Side-chain changes in a minibinder against an HTH marR-type domain-containing protein

The target is an HTH marR-type domain-containing protein from Actinomycetes.

Target sequence: MVQAEDAPLGYLLYRVGAALRPEVAAMLRPLGLTLPEFVCLRMLSMSPGLSSAELSRNAGVTPQAMNAVLRKLEDTGAVARPASASSGRALPATLTGPGRALLKRAEGAVRIADGRILAKLSAPQQREFKRMLDKLGSD

Starting binder sequence: MEELLYDLVKAYIYLQEYAADGSSESKRKLIEQYKILREKVKKSGISDKKELKRIIDQLRDAEDQVPDDKEIRKAIKEIIKVLEEKLRR

All structures and binding effects described here are computed predictions, and none is an experimental measurement.

1. The binder changes P67V and R73E together come out behind the starting sequence in the prediction. P67, in a binder loop, rests against target A65, while R73 in helix 4 has no lasting contact with the target. The variant cannot be placed reliably, and this round does not separate the two changes. The starting design remains the parent sequence.

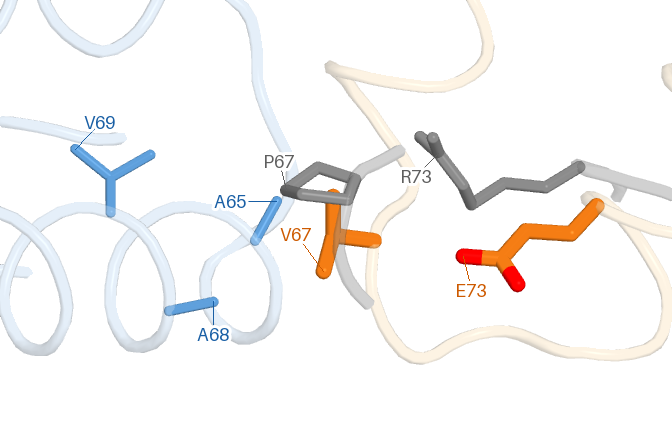
Binder changes P67V and R73E near target A65, A68 and V69, with old side chains in gray, new ones in orange and target residues in blue. Here and below, any dashes link polar atoms that lie close in one sampled model; the text follows the consensus of the predictions, so the two can differ.

2. With Y12M in binder helix 1, predicted binding is reduced. The tyrosine lies against target Y14, whereas the methionine variant has no dependable bound position. A flexible, non-aromatic chain may be a poor substitute for a ring beside the target tyrosine. The parent sequence keeps Y12.

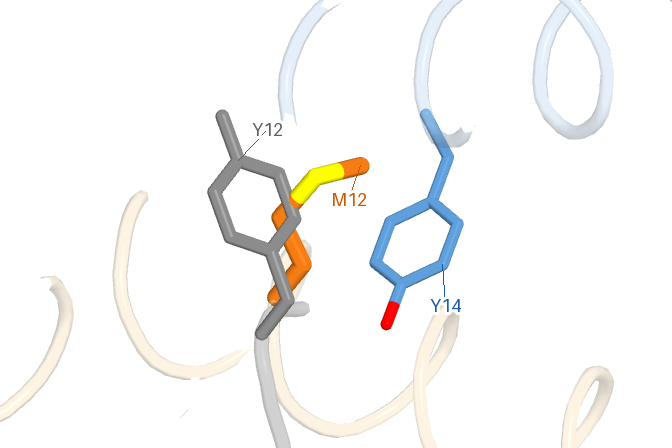
Binder change Y12M beside target Y14.

3. Q16H with D61N comes out behind in the prediction and is dropped. Binder Q16 in helix 1 makes no consistent target contact, while binder D61 in helix 3 lies against target R21 and forms a salt bridge with it. Asparagine removes the charge, but with two changes and an uncertain complex, the loss cannot be assigned to that.

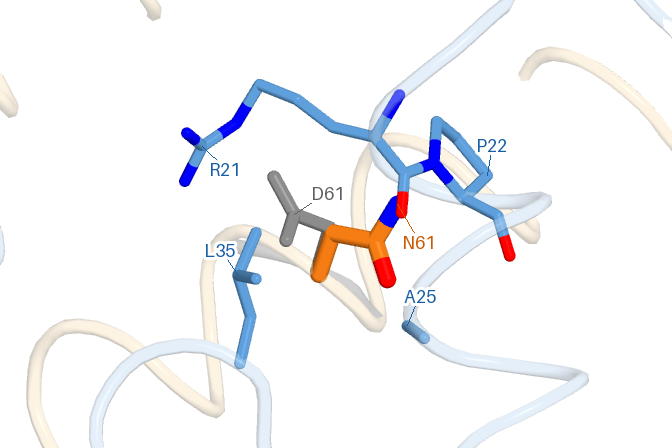
Binder change D61N, laid onto the earlier design's pose, near target R21, P22, A25 and L35.

4. Predicted binding is improved by P67V alone. Valine touches target A65 as proline did, and a backbone hydrogen bond between binder A19 and target T62 disappears, so the contacts do not explain the gain. Releasing proline's backbone constraint may let the loop settle better. The result also points to R73E as the liability in round 1, at least alongside valine. V67 enters the parent sequence.

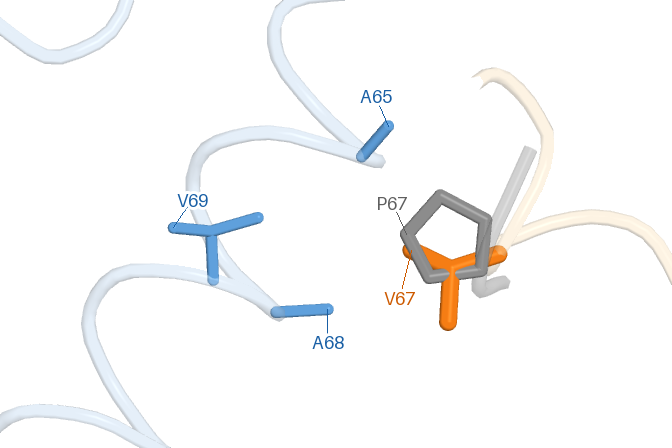
Binder change P67V near target A65, A68 and V69.

5. D64E and D68R together fall far behind in the prediction. In the parent sequence, binder D64 in helix 3 meets target T34, and binder loop residue D68 hydrogen-bonds to target T62 while touching target Q64 and A65. The variant yields no trustworthy complex. Lengthening one side chain or reversing the other's charge could each upset these short-range contacts, and both aspartates stay.

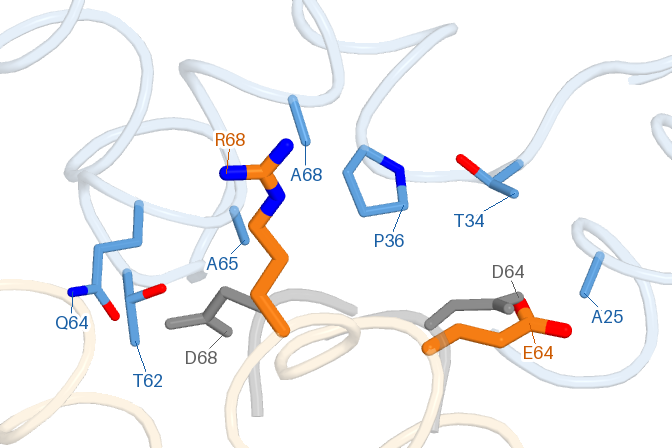
Binder changes D64E and D68R near target T34, P36, T62, Q64 and A65.

6. For Y12W with D57T, predicted binding is reduced. Binder W12 still meets target Y14, and T57 in helix 3 still meets target P22. Elsewhere, binder D64 gains contact with target P36, and binder L5 loses target Y11. The larger ring may shift the binder slightly, though the threonine could also be responsible. Neither change is kept.

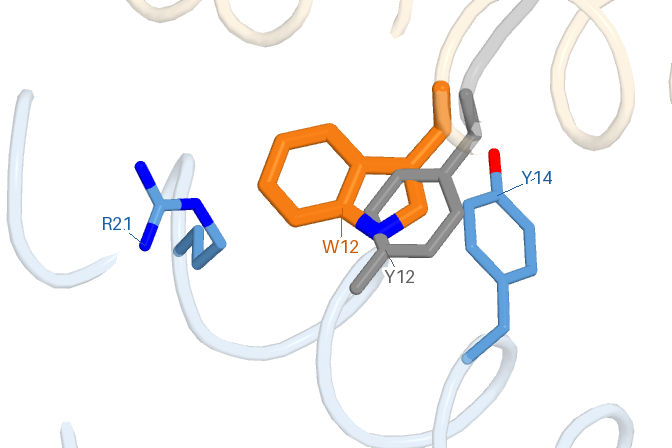
Binder change Y12W beside target Y14 and R21.

7. D61Q with D64I comes out far behind in the prediction, leaving the parent sequence as it is. The pair removes two negative charges from binder helix 3, one paired with target R21 and the other beside target T34, and no reliable binding arrangement emerges. Both large losses so far involve replacing binder D64, which suggests that a short polar residue suits that site, although neither round isolates it.

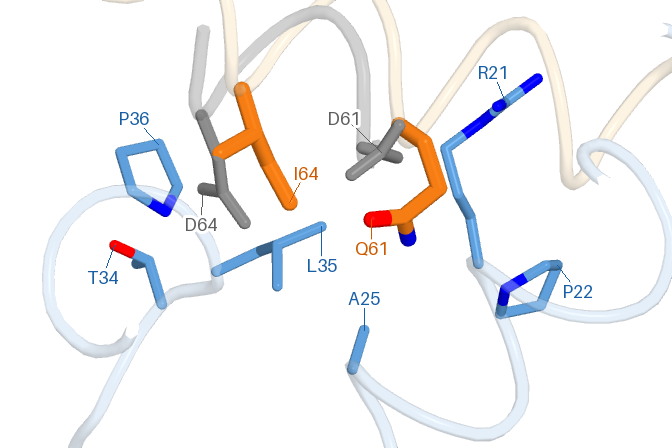
Binder changes D61Q and D64I near target R21, T34, L35 and P36.

8. Predicted binding is greatly reduced by Y12F with A19D, and both are discarded. Binder Y12 contacts target Y14, and binder A19 in helix 1 sits against V61 in a target loop. The variant's placement is uncertain. A carboxylate next to a nonpolar valine is plausibly costly, but the lost tyrosine hydroxyl may also matter.

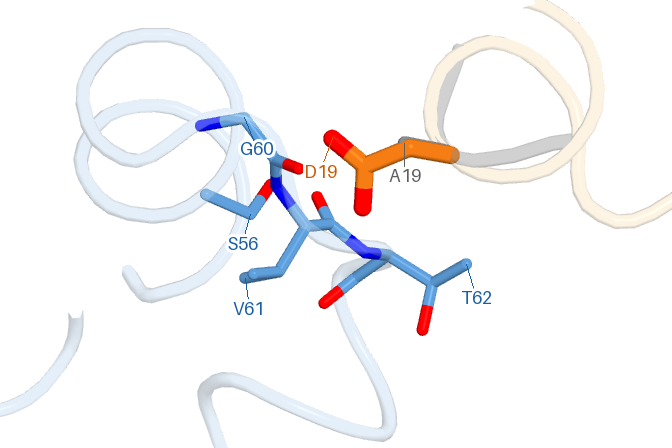
Binder change A19D, laid onto the earlier design's pose, near target G60, V61 and T62.

9. D21N leaves predicted binding essentially unchanged. Neither aspartate nor asparagine at this position in binder helix 1 keeps a contact with the target, which is consistent with the charge mattering little here. The parent sequence retains D21.

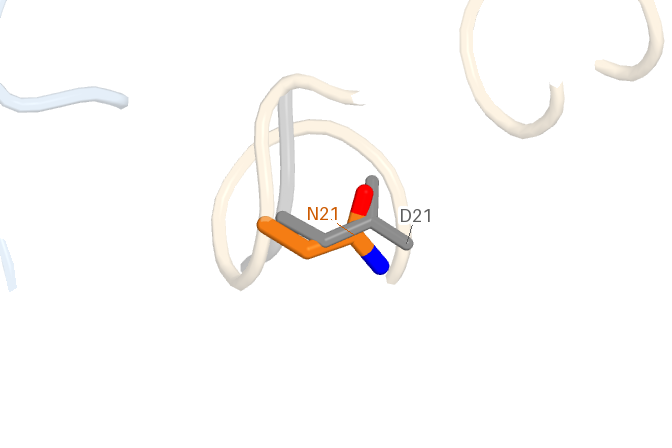
Binder change D21N, with no target residue close enough to be drawn.

10. Combining Y18A with D57N puts the variant far behind in the prediction. In the parent sequence, binder Y18 in helix 1 leans on target T62, and binder D57 lies against target P22. The variant has no well-defined position on the target. Removing a whole aromatic ring seems the likelier cause, but the changes are not tested separately and neither is retained.

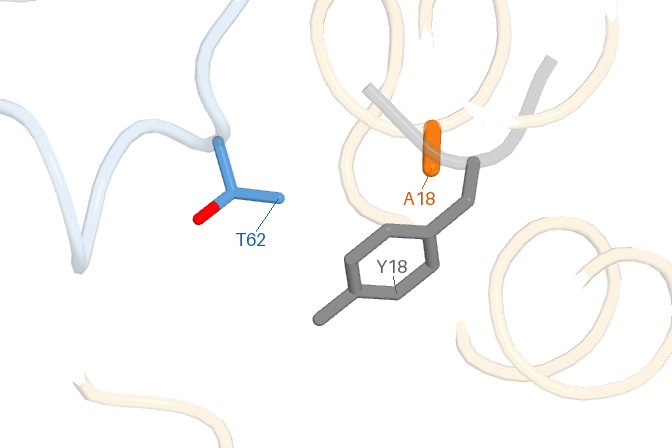
Binder change Y18A beside target T62.

11. L5E with V9Y comes out ahead in the prediction. Binder L5 contacts target Y11, whereas E5 only grazes target Y14. One turn along helix 1, binder V9 reaches only target Y14 in the parent sequence, but Y9 lies against both Y11 and Y14. A ring spanning the two target tyrosines may more than replace the leucine contact, although the gain belongs to the pair. Both changes join the parent sequence.

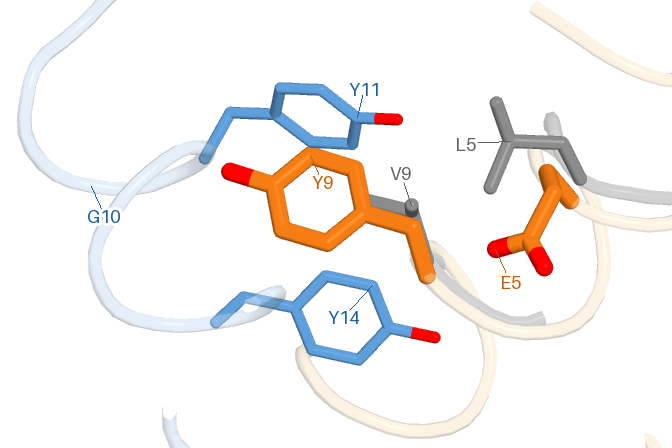
Binder changes L5E and V9Y near target G10, Y11 and Y14.

12. With E5M and Y9A, predicted binding is reduced. Binder M5 only brushes target Y14, as the glutamate does, while binder A9 keeps the contact with target Y14 but loses Y11. This supports the inference that a large side chain at position 9 is useful, and methionine at position 5 does not make up for its removal. E5 and Y9 stay.

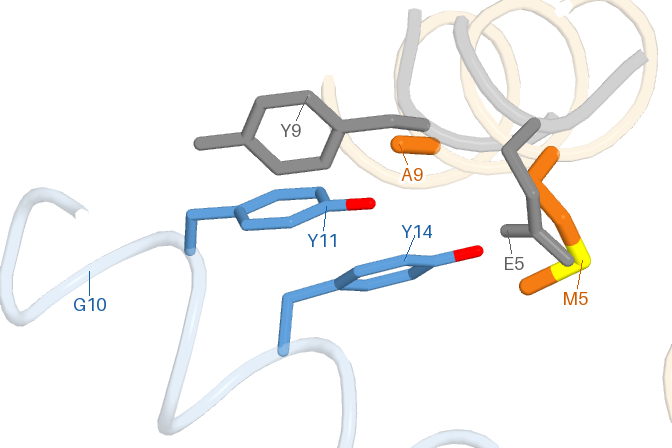
Binder changes E5M and Y9A near target G10, Y11 and Y14.

13. Predicted binding is improved when D61N is paired with Q65Y. Binder N61 remains against target R21 without the salt bridge. In the same helix, binder Q65 touches only target V61, whereas Y65 reaches both V61 and P36, nonpolar residues well suited to an aromatic ring. Binder Y12 also gains contact with target R21, and binder A19 with target G60. The added packing may account for the gain, though neither change is isolated. The salt bridge appears dispensable in this setting, so its loss need not explain rounds 3 and 7. Both changes pass into the parent sequence.

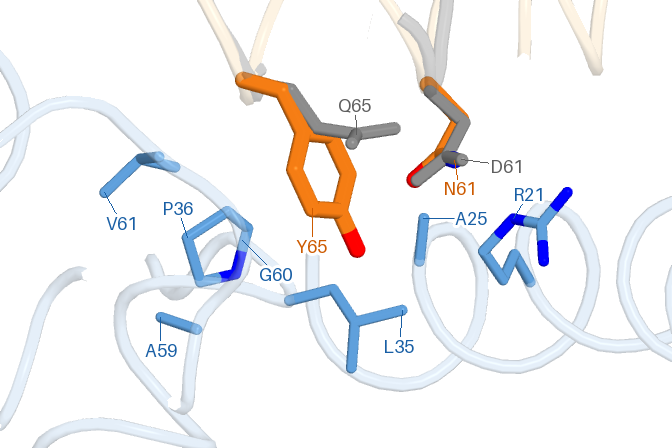
Binder changes D61N and Q65Y near target R21, P36, G60 and V61.

14. For D57A with I79V, predicted binding is about the same as for the parent sequence. Binder A57 only skims target P22, which the aspartate contacts more fully, and position 79 in binder helix 4 has no regular target contact with either side chain. The aspartate's contact seems to contribute little. The pair is not adopted.

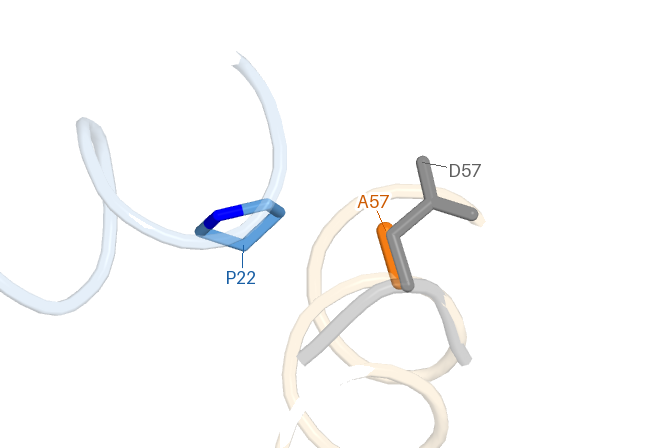
Binder change D57A beside target P22.

15. E2K with D57A comes out level in the prediction. Binder E2 in helix 1 has no persistent target contact, while K2 touches target M1 without evident benefit. Binder A57 here rests against target P22. This second neutral result with alanine suggests that position 57 does not need a carboxylate, as expected opposite a proline ring. The parent sequence is unaltered.

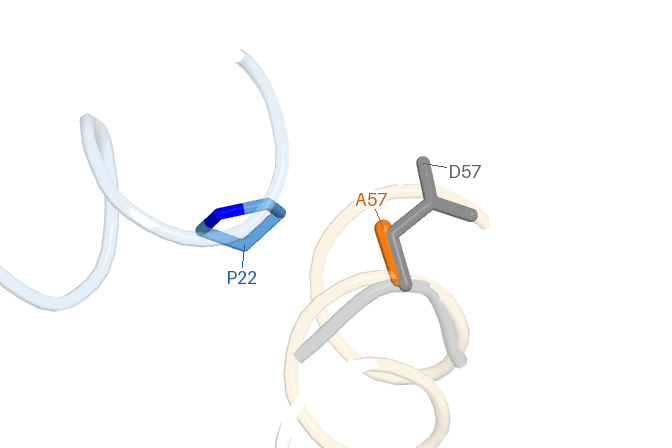
Binder change D57A next to target P22.

16. A19F together with Y65F greatly reduces predicted binding and is not kept. Binder F19 still meets target G60 and V61, and binder F65 adds target L35 to the contacts with P36 and V61. Binder Y9 gains a hydrogen bond to the backbone of target Y11, and binder D64 gains contact with target P36. These added contacts do not explain the loss. Phenylalanine may be too bulky at position 19, or the hydroxyl of binder Y65 may matter.

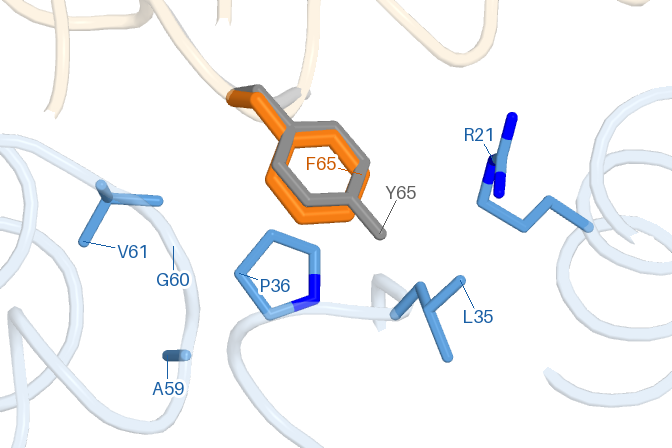
Binder change Y65F near target L35, P36, G60 and V61.

The best design overall is the parent sequence from round 13, carrying L5E, V9Y, D61N, Q65Y and P67V. It comes out far ahead of the starting design in the prediction, and its interface is modelled with confidence.

Final binder sequence: MEELEYDLYKAYIYLQEYAADGSSESKRKLIEQYKILREKVKKSGISDKKELKRIIDQLRNAEDYVVDDKEIRKAIKEIIKVLEEKLRR

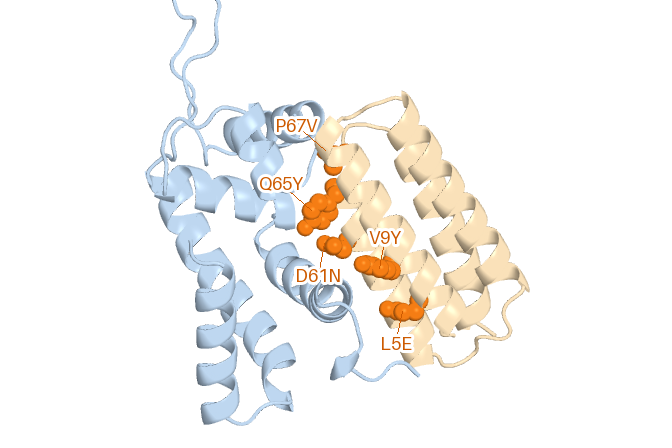
The whole final complex, with the target in pale blue, the binder in pale orange and side chains that differ from the start as orange spheres.

The predictions favor tyrosines at several points on the binder. In helix 1, Y9 spans target Y11 and Y14, Y12 meets target Y14 and R21, and Y18 rests on target T62. In helix 3, Y65 covers target P36 and V61. Between these contacts, a small nonpolar residue is favored at binder position 19, against target G60 and V61.

Polar residues complete the modelled interface. Binder Q58, which is never varied, hydrogen-bonds to target Y14. Binder N61 lies against target R21 and needs no charge when Y65 is present. Short aspartates are favored at binder position 64, beside target T34, and at 68, which hydrogen-bonds to target T62 and touches target Q64 and A65. Valine is preferred to proline at binder position 67, against target A65, while position 57 accepts aspartate or alanine opposite target P22.

The predictions argue against replacing binder Y12, even with another aromatic residue, trimming Y9 or Y18 to alanine, placing charge or bulk at position 19, and altering D64 or D68. R73E also appears unfavorable despite the lack of a steady target contact at that position. Apart from Y12M, these cautions rest on paired changes, so the contribution of each residue remains an inference.